# Nanobody design against a uracil-DNA glycosylase family protein

The target was a uracil-DNA glycosylase family protein from Eubacteriales.

Target sequence: MKLHFFLPYLMDEIQLIAPKMIVTLGNVPLKAVSGDNSMNIGDVHGKPYTLTDGRILFPLYHPAAIIYNRALTQVYQEDLVTLKDFFGTL

Starting nanobody: QVQLVESGGGLVQAGGSLRLSCAASGSIFRIFRMGWYRQAPGKQRELVAAITSEGRTNYADSVKGRFTISRDNAKNTVYLQMNSLKPGDTAVYYCNLYILEGRRLYSYWGQGTQVTVSS

Modelled complex:
């Protein structure tokens, strides 16, 4: 599955270039990293947030959700463009 | 809400200079970052230059040494001085602003200003 190979590479590349940024995939790590159970991936995907420790949180849908809901393919692609644009300003 | 007004675009001969300005107005809380992007027909939008609230700058390799980003904090205005312009710099230039409100960084974009560099 292309998304499986792409996702680990993307996470490694982001961590290597911008260690002050965390990209979360899906609701579970989103809530854990933010410390905020009221956050829901449907509301916050593709939007950068600051964390109390000064790091930036960028939530994405989990790639598995795209496999089961192809309508999210374009949403995920658009979110990756937003991530690229935002990362370029760090 | 926040509005961005770009100015300074136009037609210029290769080797010439232009200065772009982008004034932010409205409910400006905390500016996190300001910058310039450009998009030529059939190409993806690319970062040109960015400046943080602390003054740190970041430039695309293709414009280093030719372009300079600066800002006037009192006017919430960012500038892009473009020197030694080349036909390859022809694009629509967009101002971008990130504002921190609560924990969220909100992104605002201008309408864009055309820069055309003739040979």

All structures and binding outcomes described here came from computational prediction, and none was measured.

1. G102->M/R104->L lowered predicted affinity relative to the starting nanobody. In CDR3, G102 had grazed target T50, while R104 had rested against target K47 and Y49. The candidate could not be placed reliably, so the effects of the two substitutions remained unresolved.

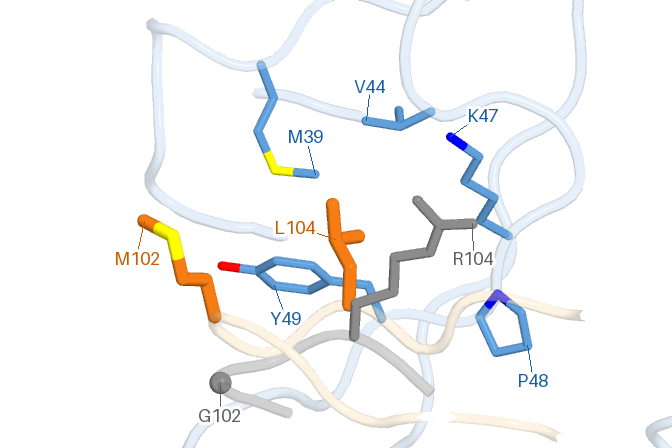
G102->M/R104->L near target K47, P48 and Y49, with old side chains in gray, new ones in orange and target residues in blue. The close-ups each come from a single predicted structure, whose polar contacts are dashed; the text goes by what most predictions agree on, which may be fewer bonds.

2. Y98->H/R103->G was far inferior by the score. In the parent's CDR3, Y98 lay against target F86, and R103 formed a salt bridge with target D36 and backbone hydrogen bonds with target T50. No dependable binding mode emerged, and either substitution could have been responsible.

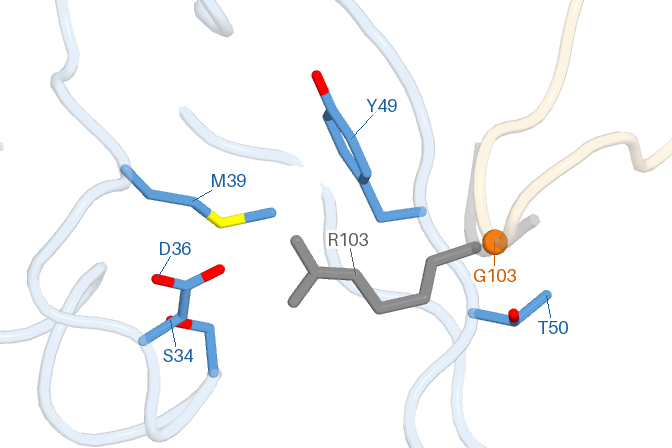
R103->G overlaid on the parent's pose, near target D36, Y49 and T50.

3. L105->Y was computed to be strongly unfavorable. This CDR3 leucine had nestled among target P48, T50 and F86, with a main-chain hydrogen bond to P48. The candidate had no convincing pose, possibly because tyrosine was too bulky for that space.

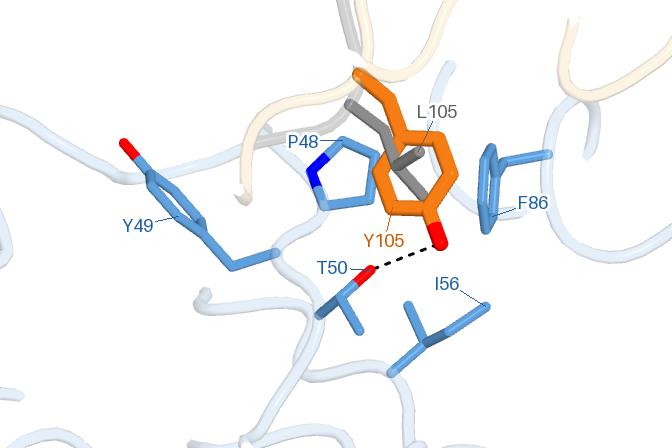
L105->Y among target P48, T50, I56 and F86.

4. R104->W gave higher predicted affinity and became the parent. Arginine had held a positive charge close to target K47. Tryptophan kept the contacts with target K47 and Y49 and extended them to M39, V44 and P48. Broader packing and relief of repulsion probably outweighed the loss of the salt bridge between binder R103 and target D36.

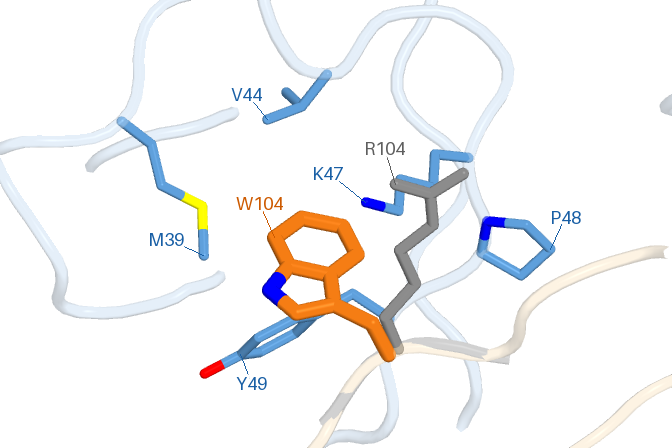
R104->W beside target M39, V44, K47, P48 and Y49.

5. W104->Y was inferior to the new parent by the score. Tyrosine still reached target M39, V44, K47 and Y49 but missed P48, suggesting that the larger indole ring covered this patch better.

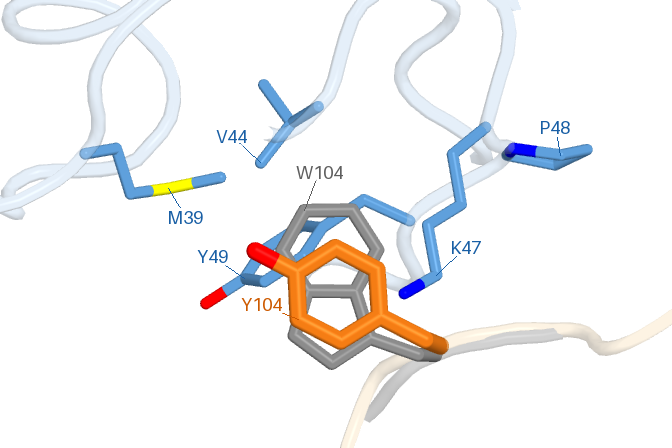
W104->Y beside target M39, V44, K47, P48 and Y49.

6. With Y98->R, predicted affinity was lower. Arginine retained contact with target F86, adding a salt bridge to target D85 and a hydrogen bond to T89. Despite some new packing elsewhere, binder F32, A50 and N58 lost their respective contacts with target F86, T89 and G88. The added polar bonds apparently did not repay that disturbance.

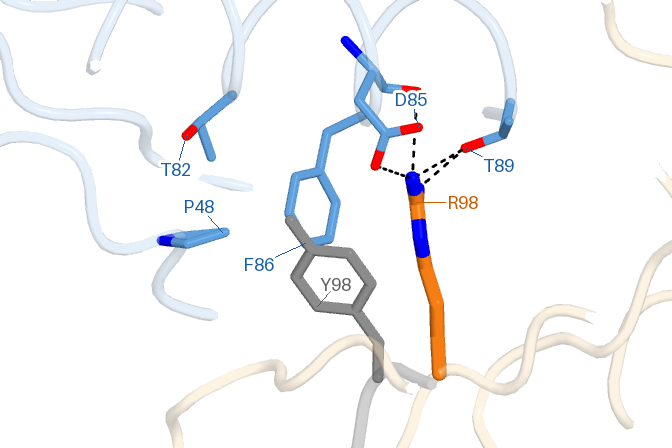
Y98->R near target D85, F86 and T89.

7. R33->S, in CDR1, was computed to be favorable and was carried forward. Arginine had packed against and hydrogen-bonded to target T89, which serine only brushed. Binder L47 also lost touch with that threonine, while binder R56 gained a hydrogen bond to the backbone of target L90. The smaller side chain may have let the end of the target chain settle closer to CDR2.

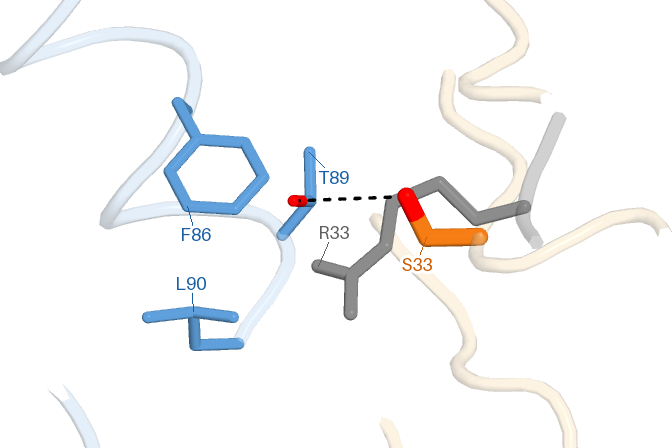
R33->S near target F86, T89 and L90.

8. S33->A/W104->P gave much lower predicted affinity. Binder S33 had made little contact, whereas W104 had covered the patch around target Y49. Proline removed the aromatic surface and constrained the backbone, a plausible cause, although the pose was uncertain and neither substitution was tried alone.

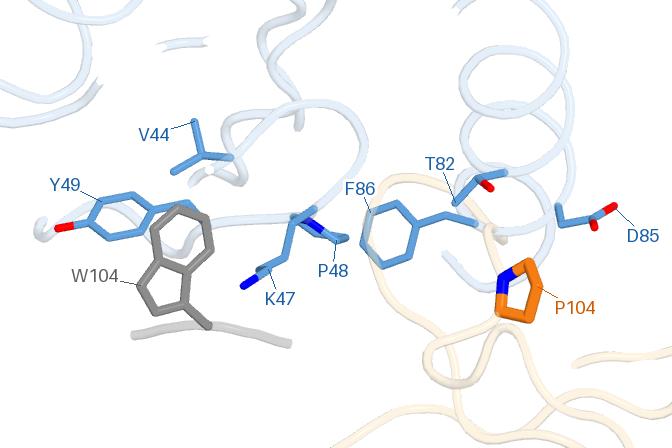
W104->P overlaid on the parent's pose, near target V44, K47, P48 and Y49.

9. Y98->D was far inferior by the score and yielded no reliable complex. Tyrosine's packing against target F86 was probably hard to replace with a short carboxylate, which may also have been repelled by target D85.

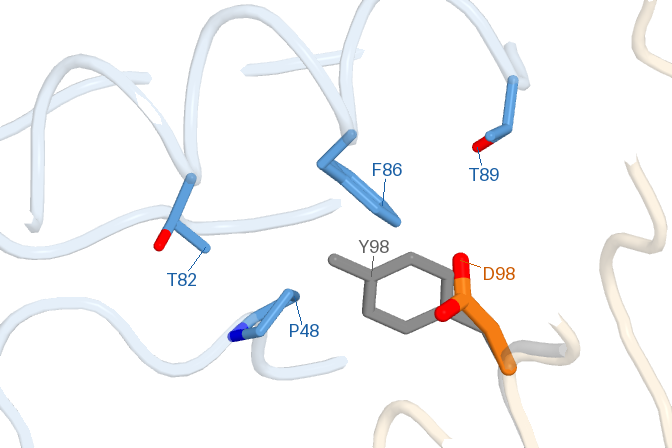
Y98->D overlaid on the parent's pose, near target P48, F86 and T89.

10. R103->F was computed to be strongly unfavorable. Phenylalanine preserved the packing against target Y49 and the hydrogen bonds from the binder backbone to target T50. It could not reproduce the bond from arginine's side chain to the target T50 backbone, which may explain part of the drop.

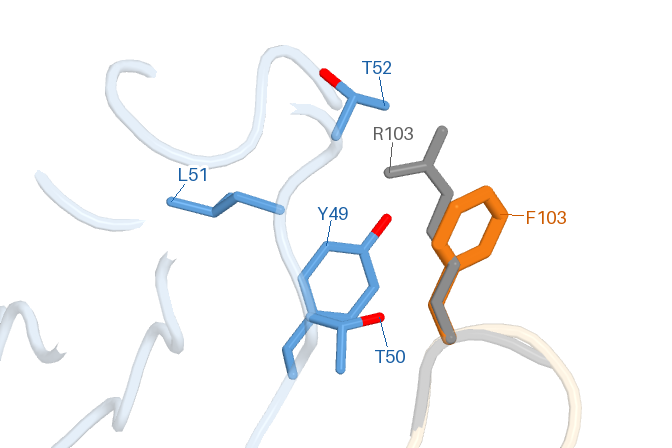
R103->F beside target Y49, T50, L51 and T52.

11. For R103->N, predicted affinity was much lower, and the binding mode was unresolved. Asparagine, although able to donate hydrogen bonds, was perhaps too short to both lie along target Y49 and reach the backbone of target T50 as arginine had.

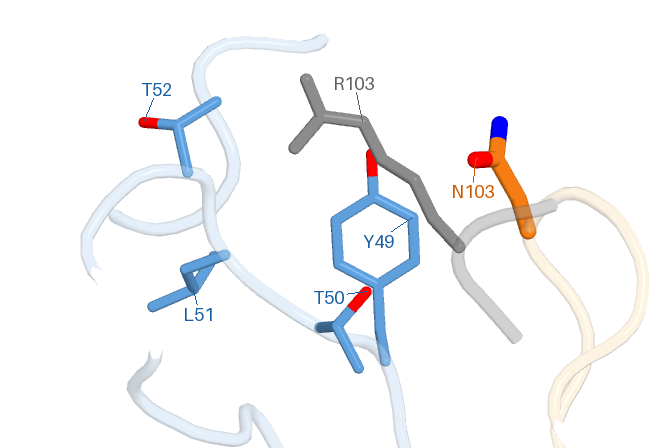
R103->N overlaid on the parent's pose, beside target Y49, T50 and T52.

12. W104->D was inferior by the score. Aspartate formed a salt bridge with target K47 but gave up target M39, V44 and P48. Binder R103 regained its salt bridge to target D36, while losing its packing on target Y49 and its side-chain bond to T50. Charge pairing seemed to be worth less here than broad aromatic coverage.

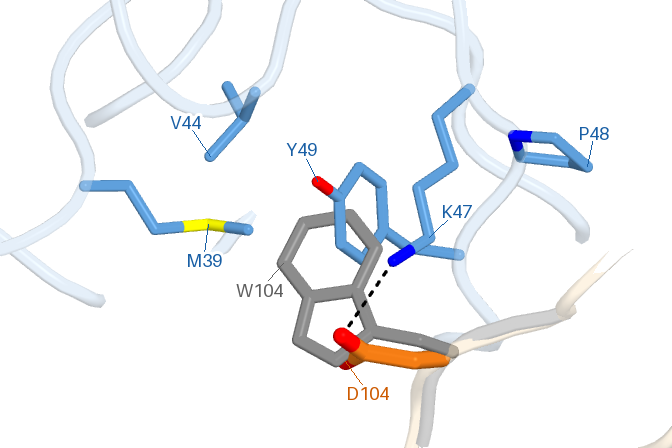
W104->D beside target M39, V44, K47, P48 and Y49.

13. S33->R/W104->K sharply lowered predicted affinity and left no trustworthy pose. Binder R33 had been compatible with a defined complex in candidate 4, which pointed to the lysine. It likely sacrificed tryptophan's packing while returning a positive charge to the vicinity of target K47.

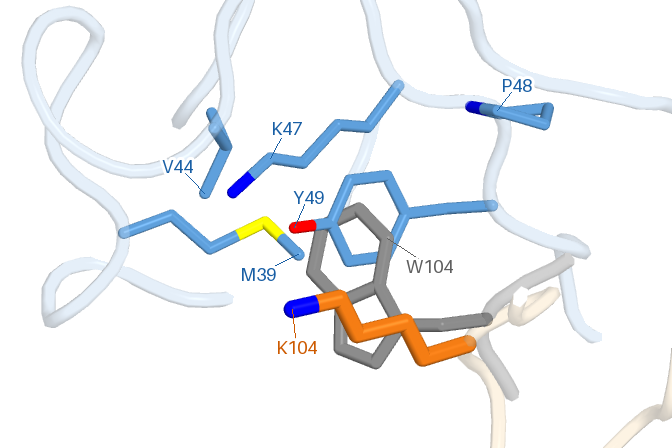
W104->K beside target M39, V44, K47, P48 and Y49.

14. N58->R/L105->I was superior by the score, and both substitutions entered the parent. In CDR2, N58 had hydrogen-bonded to the backbone of target G88; arginine instead bonded to the backbone of target L90 and packed against that residue. Isoleucine kept leucine's contacts with target P48, T50 and F86, and binder Y98 gained contact with target T89. The contacts changed more at position 58, but neither substitution could be credited separately.

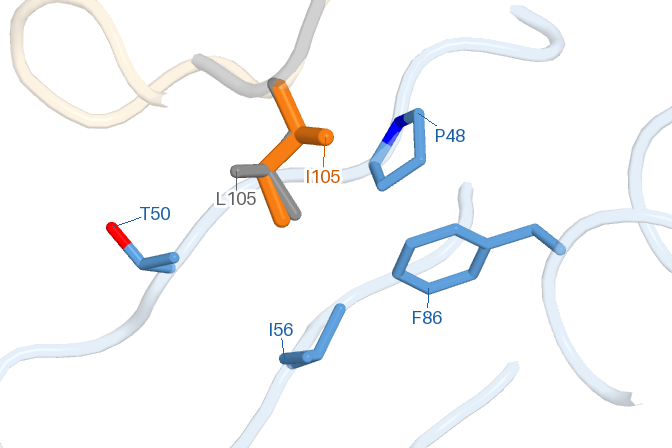
L105->I among target P48, T50, I56 and F86.

15. R103->Y was computed to be highly unfavorable. The parent's arginine lay against target Y49 and T52 and bonded to T50 through both backbone and side chain. The candidate's placement was uncertain, but a rigid ring probably could not mimic that arrangement.

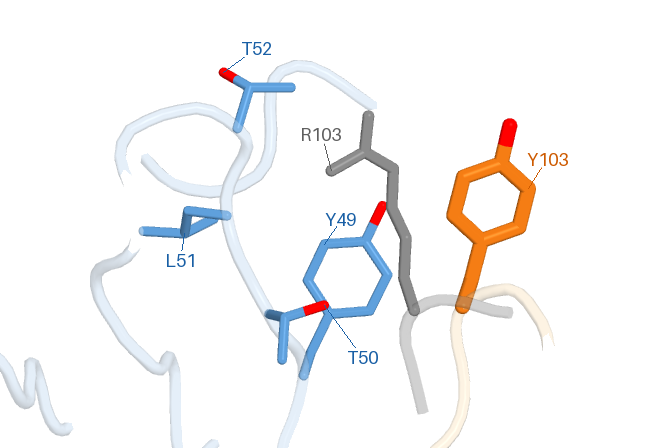
R103->Y overlaid on the parent's pose, beside target Y49, T50 and T52.

16. After R56->W/R58->L, predicted affinity was much lower. Binder R56 had only skimmed target L90, and tryptophan found no lasting contact. Leucine lost R58's hydrogen bond and packing with target L90 and scarcely reached G88. The nanobody shifted, and its L47 left target G88, suggesting that the paired substitutions loosened the hold on this end of the target.

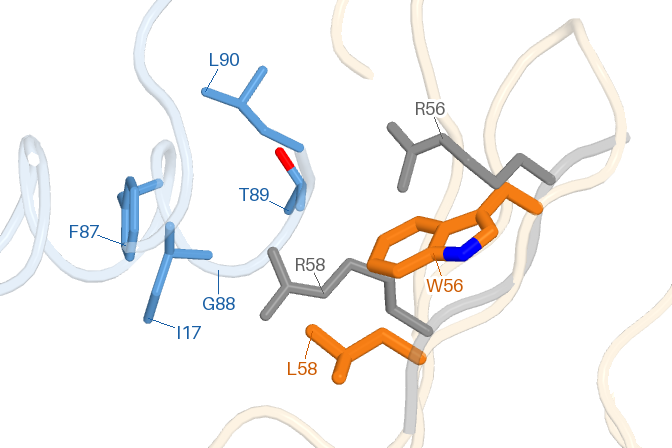
R56->W/R58->L near target G88, T89 and L90.

17. F32->Y/W104->I was far inferior by the score. Binder F32, in CDR1, had sat among target I56, F86 and L90, a nonpolar setting that might disfavor a hydroxyl. Isoleucine offered less surface than tryptophan for the patch around target Y49. With no dependable pose or single substitutions to compare, both explanations remained open.

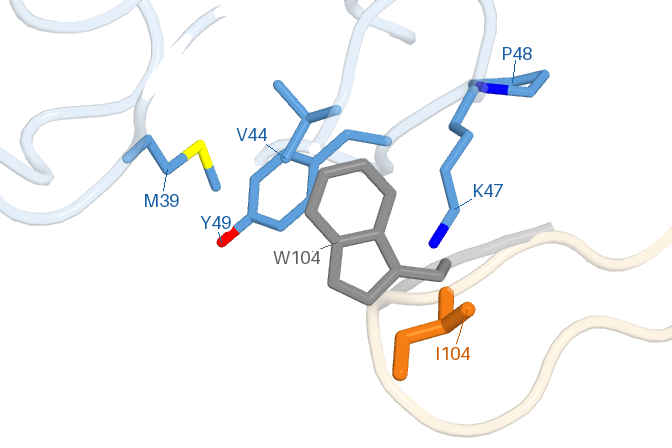
W104->I overlaid on the parent's pose, beside target M39, V44, K47 and Y49.

18. R103->Y/I105->V was computed to be strongly unfavorable, with no well-defined complex. Valine shortened a side chain that had touched target P48, T50 and F86. Because R103->Y alone had already caused a large drop, little could be learned about valine.

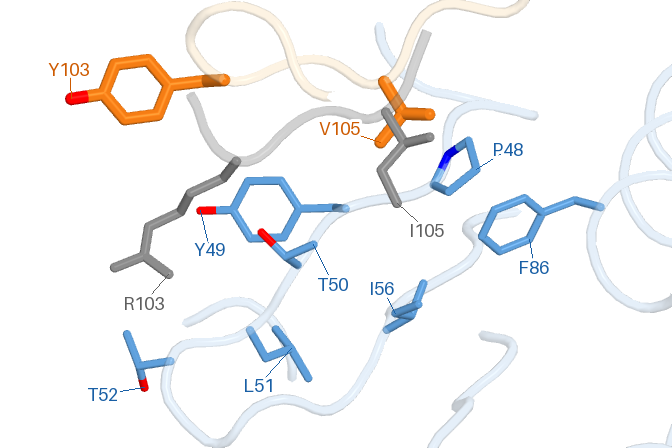
R103->Y/I105->V overlaid on the parent's pose, near target P48, Y49, T50 and F86.

19. F29->S/R30->S raised predicted affinity and was retained. Neither CDR1 position made persistent contact with the target before or after substitution, so the contacts did not explain the gain.

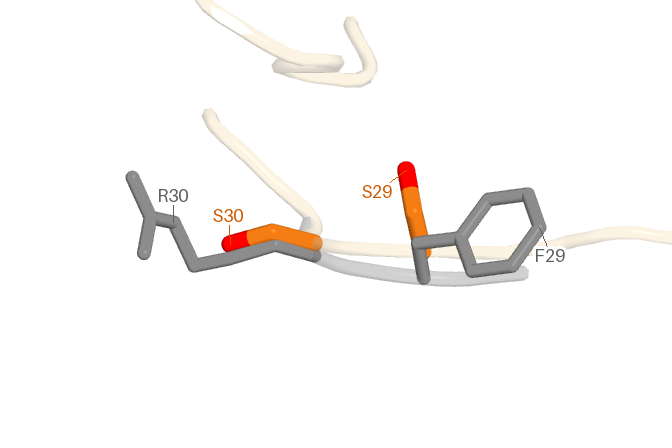
F29->S/R30->S, with no target residue near enough to be shown.

Candidate 19 was the best design overall, with a confidently modelled interface and much higher predicted affinity than the starting nanobody. It carried F29->S/R30->S/R33->S/N58->R/R104->W/L105->I.

Final sequence: QVQLVESGGGLVQAGGSLRLSCAASGSISSIFSMGWYRQAPGKQRELVAAITSEGRTRYADSVKGRFTISRDNAKNTVYLQMNSLKPGDTAVYYCNLYILEGRWIYSYWGQGTQVTVSS

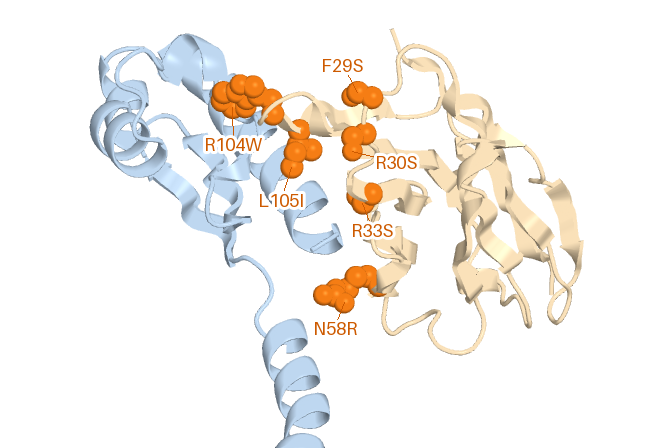
The final complex, with the target in pale blue, the binder in pale orange and side chains that differ from the start as orange spheres.

The predictions favored a binder that held two parts of the target. Along target P48 to T50, CDR3 made backbone hydrogen bonds from positions 103 and 105. Arginine was preferred at 103, where its side chain added a bond to target T50, and tryptophan at 104, where it covered target M39, V44, K47, P48 and Y49. Leucine or isoleucine suited position 105.

At the target's last helix and chain end, binder F32 and Y98 supplied aromatic packing against target F86. Framework Y37, R45 and W109 engaged target D85, while binder L47 and A50 met target G88 and T89, though none of these five was varied. The predictions also favored a small serine at binder position 33, R58 reaching target L90 (introduced together with I105), and the serine pair at 29 and 30 outside the interface.

They argued against replacing binder R103 with a ring or a shorter residue, placing a charge at 98, using a smaller or charged side chain at 104, putting tyrosine at 105, or making 56 and 58 hydrophobic together. New salt bridges were not computed to pay off when they came at the cost of existing packing.